The target was a PqqD family protein from Mucilaginibacter: MTHLNLPKKVKISDNVLFQQINNECVLLDMDSEQYFGLNDVGARIWQILSEDGDTEKALLQLLAEYETDETTLRTDFVNLLTELGNEKLIVIEN

The starting binder was a nanobody, numbered sequentially along its chain: QVQLVESGGGLVQPGGSLRLSCAASGFTFSDAVSGWFRQDPGKEREFVAALSRFGFLAAYADSVKGRFTISRDNAKNTLYLQMNNPKPEDTAVYYCARRYGSRLSTDYEDYDYWGQGTQVTVSS

Structure prediction before any mutation:
């Protein structure tokens, strides 16, 4: 996998709560009552997307915050979005 | 051939801690969804925790949230379950499992490969 396409925009699902507990970041899906843990990178990405779901803007912000190349960061970002979407924690929009 | 070998089980006191390990061969944990289940005699395996393919997302059973943490070390191809503040009801045989596919699951029937289990006993 050399280069993955980002969706243009994502939206945080309405029934998902984000909390930071004892230095751990967690998501609670209020519909399923399922508890999810996020790693540090995932938590930062969630926070950015919660303010603005534009994925290219989010990627540019992440590139400014992390010491990694664009290809690696884009791959991690798409993989995270795929995992969040699989669990219905976000909604992919056009 | 896929193999999963659990270790680290034993006797632990309430309020203590224990770390379970699961060494994998025949596949790489970073290519699969993986998890921990536990089982009392005569009952079905109960979901404990799962870790996503890329490791960004972990799911936990309500009964262990805030106390147990799933993690892995990709270099050692080893999955972990950190059990903090265990309770007597956490006493069980703990199993490491792998799921074919890319989605987290709390259903033991979705997991295709299993270890032999390691006994955890929490004293009362």
């Amino acid at each position: 996998m050399t280069h993955l396409n980002l969706p243009k925009k994502v939206k945080i699902s309405d029934n998902v709560l984000f909390q930071q507990i004892n230095n751990e970041c967690v998501l609670l899906d209020m519909d399923s009552e399922q508890y999810f843990g996020l790693n540090d990178v995932g938590a930062r990405i969630w926070q950015i997307l919660s303010e603005d779901g534009d994925t290219e803007k989010a990627l540019l912000q992440l590139l400014a915050e992390y010491e990694t190349d664009e290809t690696t960061l884009r791959t991690d970002f798409v993989n995270l979005l795929t995992e969040l979407g699989n669990e219905k924690l976000i909604v992919i929009e056009n | 051939q896929v193999q999963l070998v659990e270790s680290g089980g034993g006797l632990v006191q309430p309020g203590g801690s224990l770390r379970l390990s699961c060494a994998a061969s025949g596949f790489t944990f970073s290519d699969a969804v993986s998890g921990w289940f536990r089982q009392d005699p005569g009952k079905e395996r109960e979901f404990v925790a799962a870790l996503s393919r890329f490791g960004f997302l972990a799911a936990y059973a309500d009964s262990v949230k805030g106390r147990f943490t799933i993690s892995r070390d990709n270099a050692k191809n080893t999955l972990y379950l950190q059990m903090n503040n265990p309770k007597p009801e956490d006493t069980a045989v703990y199993y490491c499992a792998r799921r074919y596919g890319s989605r987290l699951s709390t259903d033991y029937e979705d997991y295709d490969y299993w270890g032999q289990g390691t006994q955890v006993t929490v004293s009362s």

All structures and binding changes here were computed by a model, not measured.

The first mutant carried Phe56→Ile, in the binder's CDR2. Phe56 had rested against the target's Asp76, Asn79 and Leu80 and made a backbone hydrogen bond with Asn39. The predicted effect on binding was neutral, so the starting design remained the baseline. Isoleucine kept only Asn79 and Leu80, suggesting that the ring was dispensable.

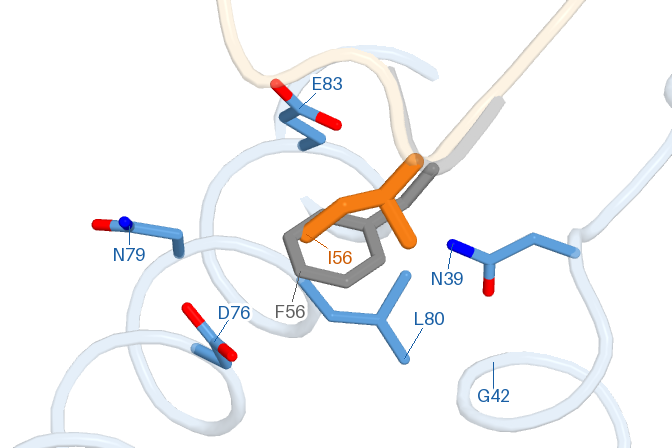
Phe56→Ile, with the old side chain gray, the new one orange, and target residues including Asn39, Asp76, Asn79 and Leu80 blue. Here and below, any dashes link polar atoms that lie close in one sampled model; some don't hold up in repeat predictions, and the text doesn't count them.

Arg103→Leu replaced a CDR3 residue that lay against the target's Asn86. The modelled binder became neither tighter nor weaker, and the baseline stood. Leucine also met Asn86, so that contact apparently needed no charge.

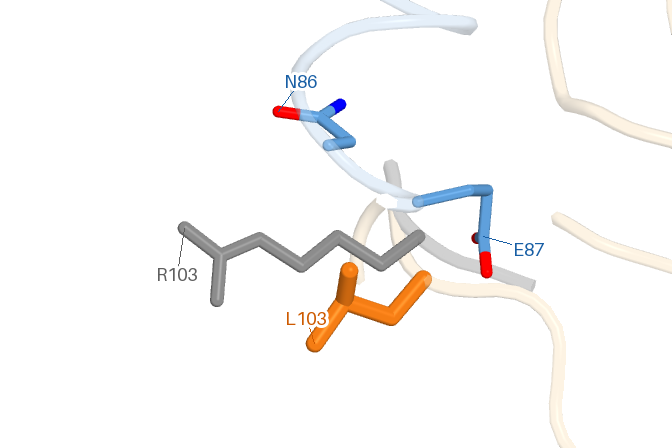
Arg103→Leu beside the target's Asn86 and Glu87.

Leu104→Gly removed a CDR3 side chain that touched the target's Phe36 and Glu87, at a position whose backbone also hydrogen-bonded to Glu87. Predicted binding weakened sharply, and the swap was dropped. The model could no longer place the binder reliably, suggesting that leucine had been a hydrophobic anchor, though glycine may also have loosened the loop.

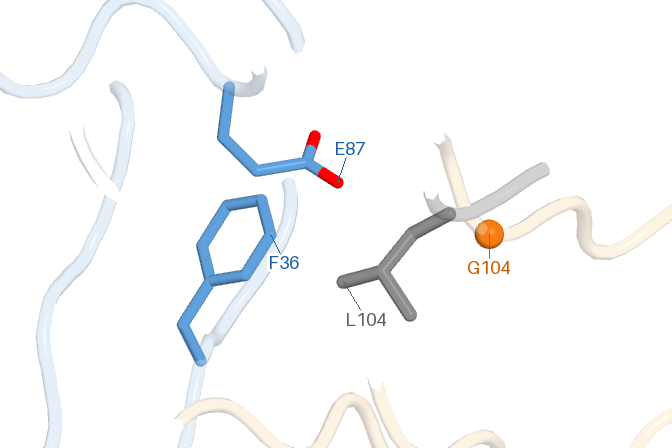
Leu104→Gly beside the target's Phe36 and Glu87.

Phe56→Tyr added a hydroxyl to the ring lying on the target's Asp76, Asn79 and Leu80. Computed binding was essentially unchanged, as was the baseline. Tyrosine kept that packing and hydrogen-bonded to Asp76, but lost the backbone bond to Asn39, perhaps an even trade.

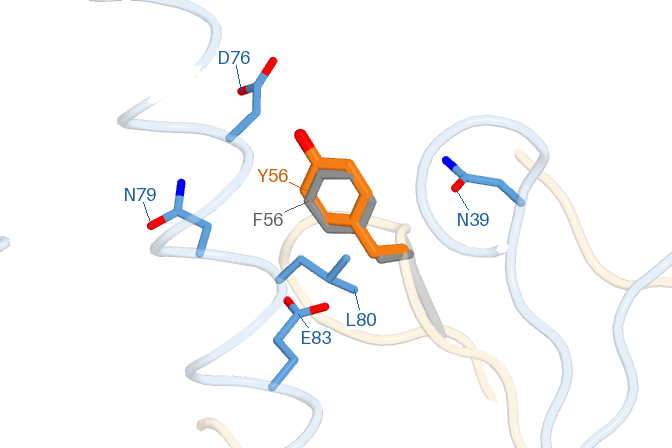
Phe56→Tyr beside the target's Asn39, Asp76, Asn79 and Leu80.

Phe54→Leu altered a CDR2 residue that leaned on the target's helical Asn79 and Glu83, with its backbone bonded to Glu83. The model expected diminished binding, and Phe54 stayed. Leucine held only Asn79, and the binder's Ser52 also stopped packing against Glu83. The broad ring probably helped seat the loop on this helix.

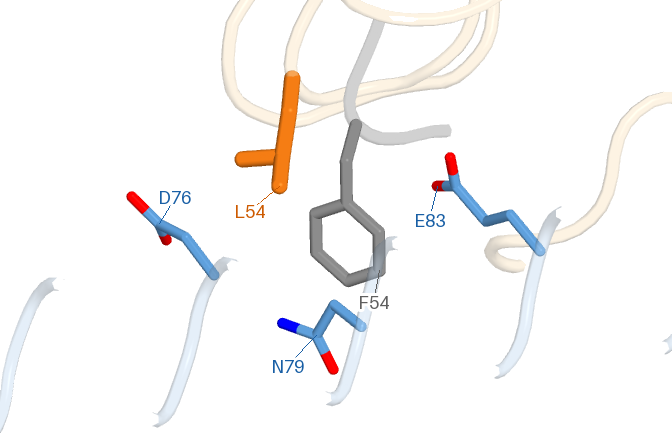
Phe54→Leu beside the target's Asp76, Asn79 and Glu83.

The next mutant combined Gly55→Leu + Arg103→Lys. Gly55, in CDR2, had grazed the target's Asn39 and Glu83, while Arg103 lay on Asn86. The prediction was unfavorable, and neither swap was kept. Leucine added no real contact, and lysine only brushed Asn86 and Glu87. Either reduced packing or the loss of a flexible glycine could have been responsible.

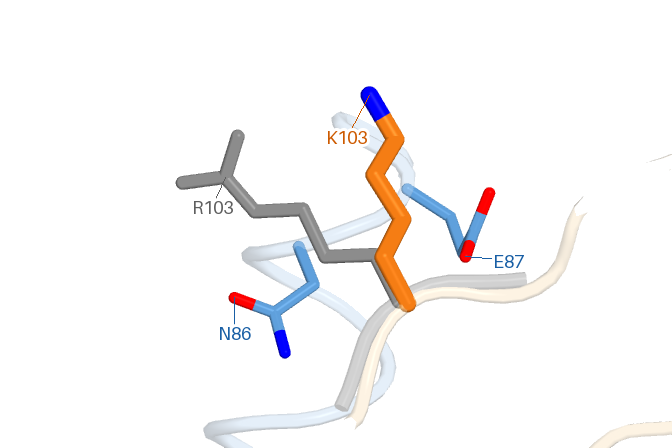
Arg103→Lys beside the target's Asn86 and Glu87.

Leu104→Asn put a polar side chain of similar size where leucine met the target's Phe36 and Glu87. The binder was predicted to become weaker, so the baseline held. The backbone bond to Glu87 survived, but the packing vanished. As with glycine, the likely problem was the missing nonpolar surface.

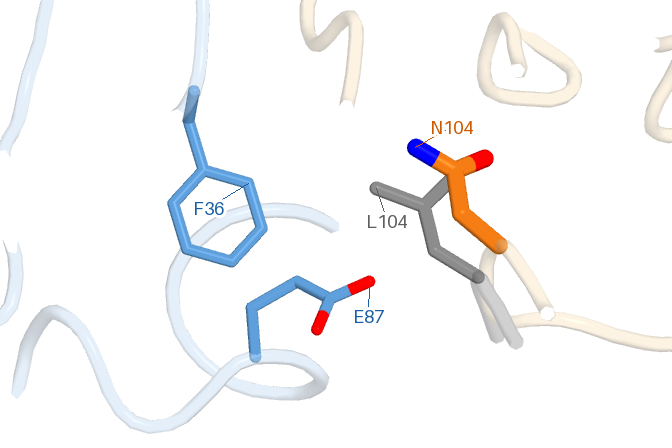
Leu104→Asn beside the target's Phe36 and Glu87.

Ser52→Gly + Phe56→Val shrank two CDR2 residues. Ser52 had touched and hydrogen-bonded to the target's Glu83, and Phe56 had covered Asp76, Asn79 and Leu80. Predicted binding improved, and this mutant became the baseline. Valine nestled against Asn39 and Leu80, keeping the backbone bond to Asn39. Glycine hardly reached Glu83, and the binder's Phe54 lost its backbone bond there, while framework Asp62 gained contact with the target's Tyr35. The loop may have settled more comfortably, but neither swap could be credited alone.

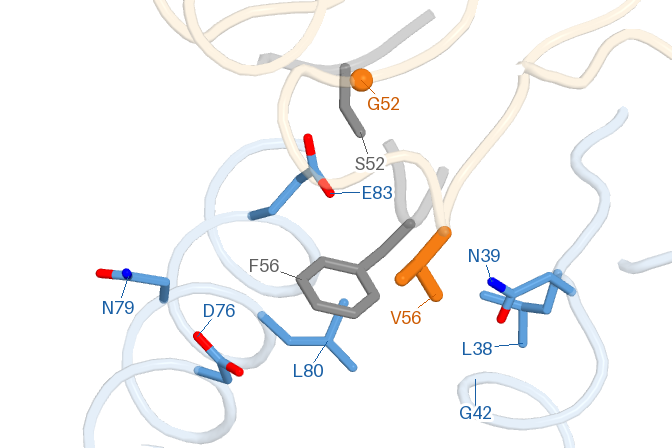
Ser52→Gly + Phe56→Val beside the target's Asn39, Asp76, Asn79, Leu80 and Glu83.

Leu104→Phe enlarged the side chain that had sat against the target's Phe36 and Glu87. Computed binding improved, and the swap joined the baseline. The ring lay on Glu83 and Glu87 instead, and the backbone bond to Glu87 persisted. Glutamate has a nonpolar stem beneath its charged tip, which a ring plausibly covered better than leucine had.

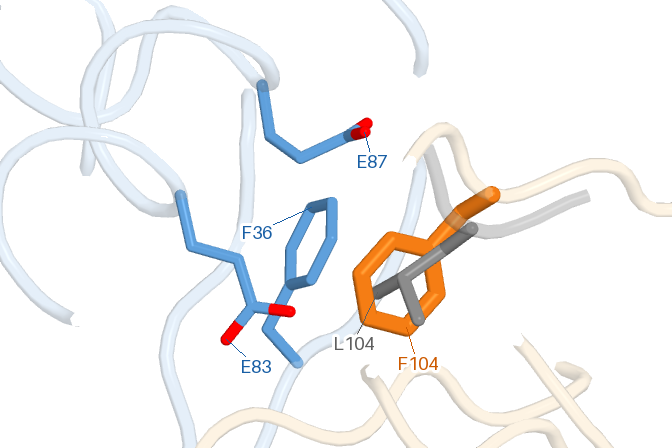
Leu104→Phe beside the target's Phe36, Glu83 and Glu87.

Gly52→Ser restored the original residue where glycine only skimmed the target's Glu83. The model expected greatly diminished binding, and the baseline was retained. The binder's Ser52 and Phe54 both regained hydrogen bonds to Glu83, while its Phe104 shifted from Glu83 to Phe36. Those contacts did not explain so large a loss, although burying a polar hydroxyl in the altered surroundings may have been costly.

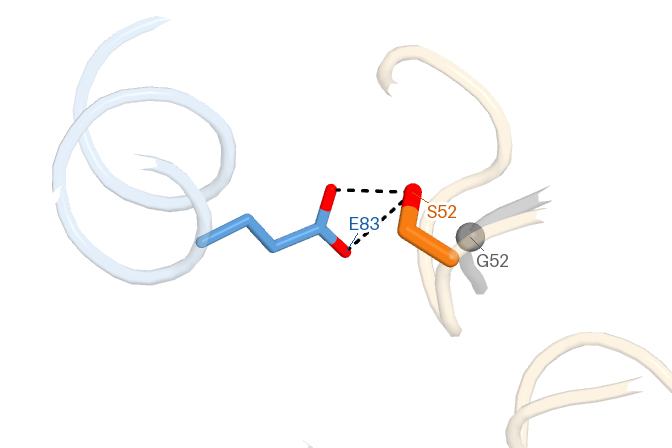
Gly52→Ser beside the target's Glu83.

Gly52→Phe placed a ring at the same position, where glycine had little contact with the target's Glu83. The predicted effect was favorable, and this became the new baseline. Phe52 spanned the target's Phe36, Glu83 and Glu87, probably filling space that glycine had left empty. The binder's Phe54 recovered its backbone bond to Glu83, while Phe104 moved from Glu83 onto Gln34 and Phe36 and gave up its backbone bond to Glu87.

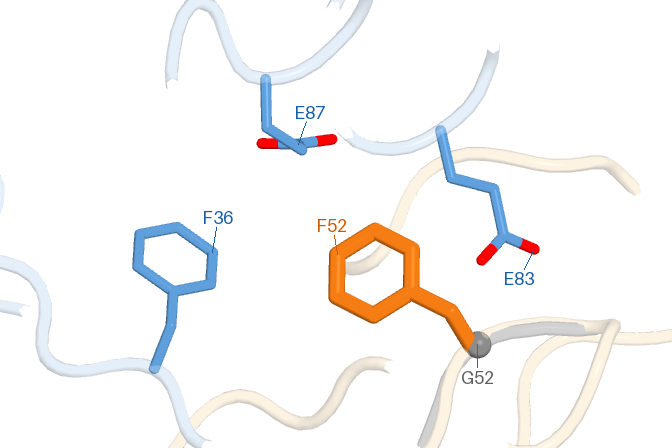
Gly52→Phe beside the target's Phe36, Glu83 and Glu87.

Ala58→Met lengthened a CDR2 residue whose backbone hydrogen-bonded to that of Gly37, on a target strand. The modelled binder was neither tighter nor weaker, and alanine stayed. Methionine kept the bond and added contact with Gly37 and Leu38, suggesting that the backbone did the useful work here.

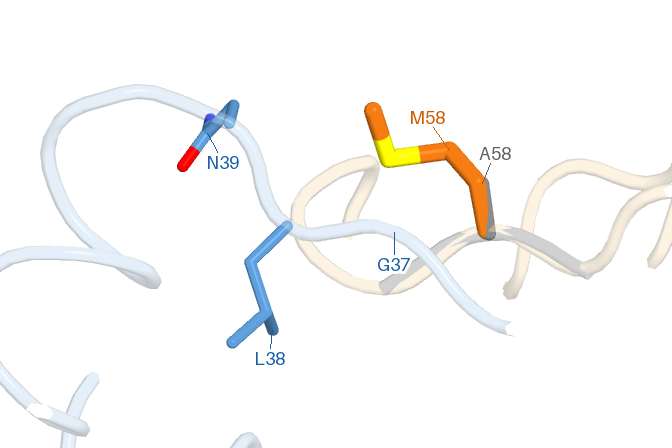
Ala58→Met beside the target's Gly37, Leu38 and Asn39.

Phe52→Leu + Ala58→Leu changed both the ring spanning the target's Phe36, Glu83 and Glu87 and the residue paired with Gly37. Predicted binding fell steeply, and the pair was discarded. Leu52 reached the glutamates but not Phe36, while Leu58 kept the backbone bond and pressed on Gly37. Lost aromatic contact, crowding at the strand, or both could have been the cause.

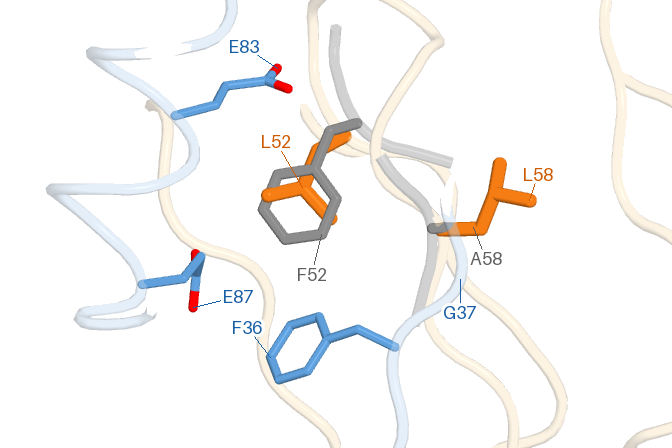
Phe52→Leu + Ala58→Leu beside the target's Phe36, Gly37, Glu83 and Glu87.

Ser102→Gly trimmed a CDR3 residue with no lasting hold on the target. Computed binding was essentially unchanged, and the baseline kept serine. Glycine made no stable contact either, consistent with a position outside the interface.

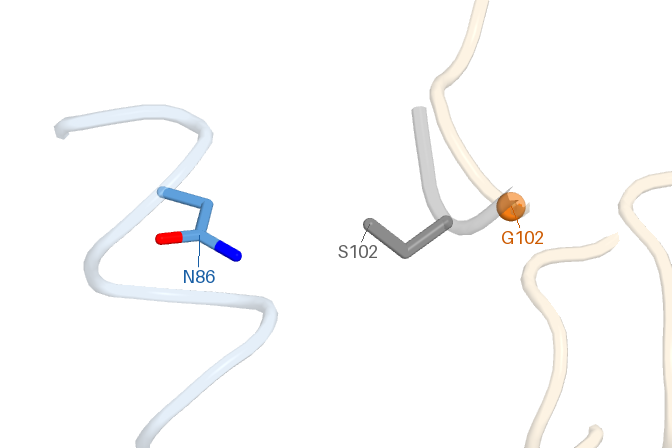
Ser102→Gly near the target's Asn86.

Val56→Asn introduced an amide where valine touched the target's Asn39 and Leu80 and shared a backbone bond with Asn39. The model expected diminished binding, so valine remained. Asparagine preserved those contacts and even added a hydrogen bond to Asn39. Since phenylalanine, isoleucine and tyrosine had been tolerated earlier, Leu80 probably preferred a largely hydrophobic neighbor.

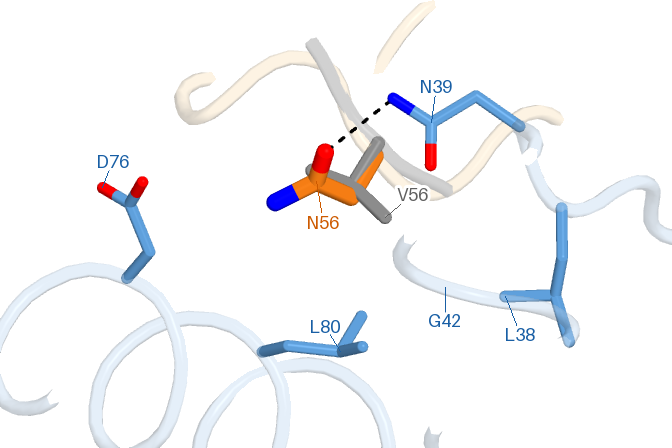
Val56→Asn beside the target's Asn39 and Leu80.

Ala58→Val added a branch to the residue bonded to the backbone of the target's Gly37. The prediction was unfavorable, and the swap was set aside. The bond remained, and valine touched Gly37. The contacts showed no obvious fault, but branching near the backbone may have crowded the strand in a way that flexible methionine avoided.

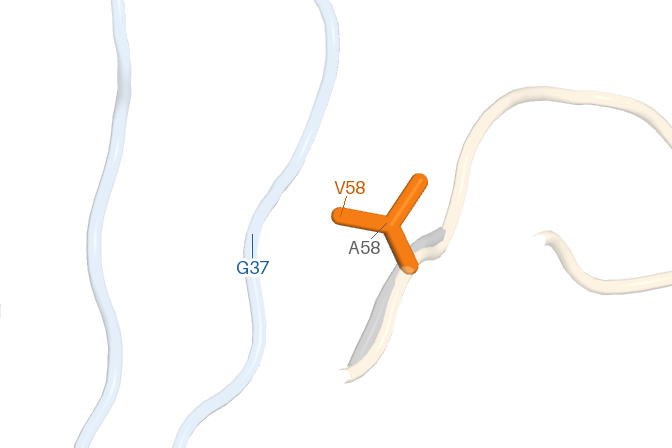
Ala58→Val beside the target's Gly37.

The best design overall carried Ser52→Phe + Phe56→Val + Leu104→Phe. Its interface was confidently modelled, and it was predicted to bind far better than the start: QVQLVESGGGLVQPGGSLRLSCAASGFTFSDAVSGWFRQDPGKEREFVAALFRFGVLAAYADSVKGRFTISRDNAKNTLYLQMNNPKPEDTAVYYCARRYGSRFSTDYEDYDYWGQGTQVTVSS

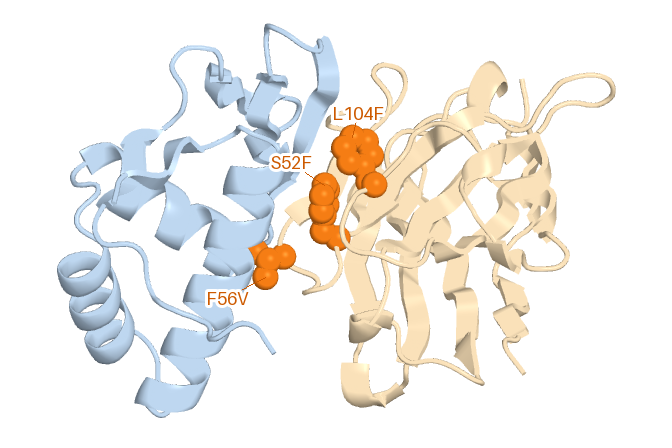
The final complex, with the target pale blue, the binder pale orange, and side chains that differ from the start as orange spheres.

For this target, the predictions favored aromatic rings at binder positions 52 and 104, covering the target's Phe36 and the neighboring helix around Glu83 and Glu87. They also favored Phe54 against Asn79 and Glu83, and a hydrophobic residue such as valine at 56 beside Leu80. The binder's Leu57, never varied, lay among the target's Phe36, Leu38, Glu83, Leu84 and Leu89.

Backbone bonds joined binder positions 56, 58 and 60 to the target's Asn39, Gly37 and Tyr35, and alanine sufficed at 58. The binder's Arg103 ended in a salt bridge with Glu87, although leucine had served equally well in the starting design.

The predictions argued against glycine or asparagine at 104, leucine at 54, asparagine at 56, valine at 58, and serine at 52 once Val56 and Phe104 were present. On this surface, they generally favored well-fitted nonpolar packing over additional side-chain hydrogen bonds.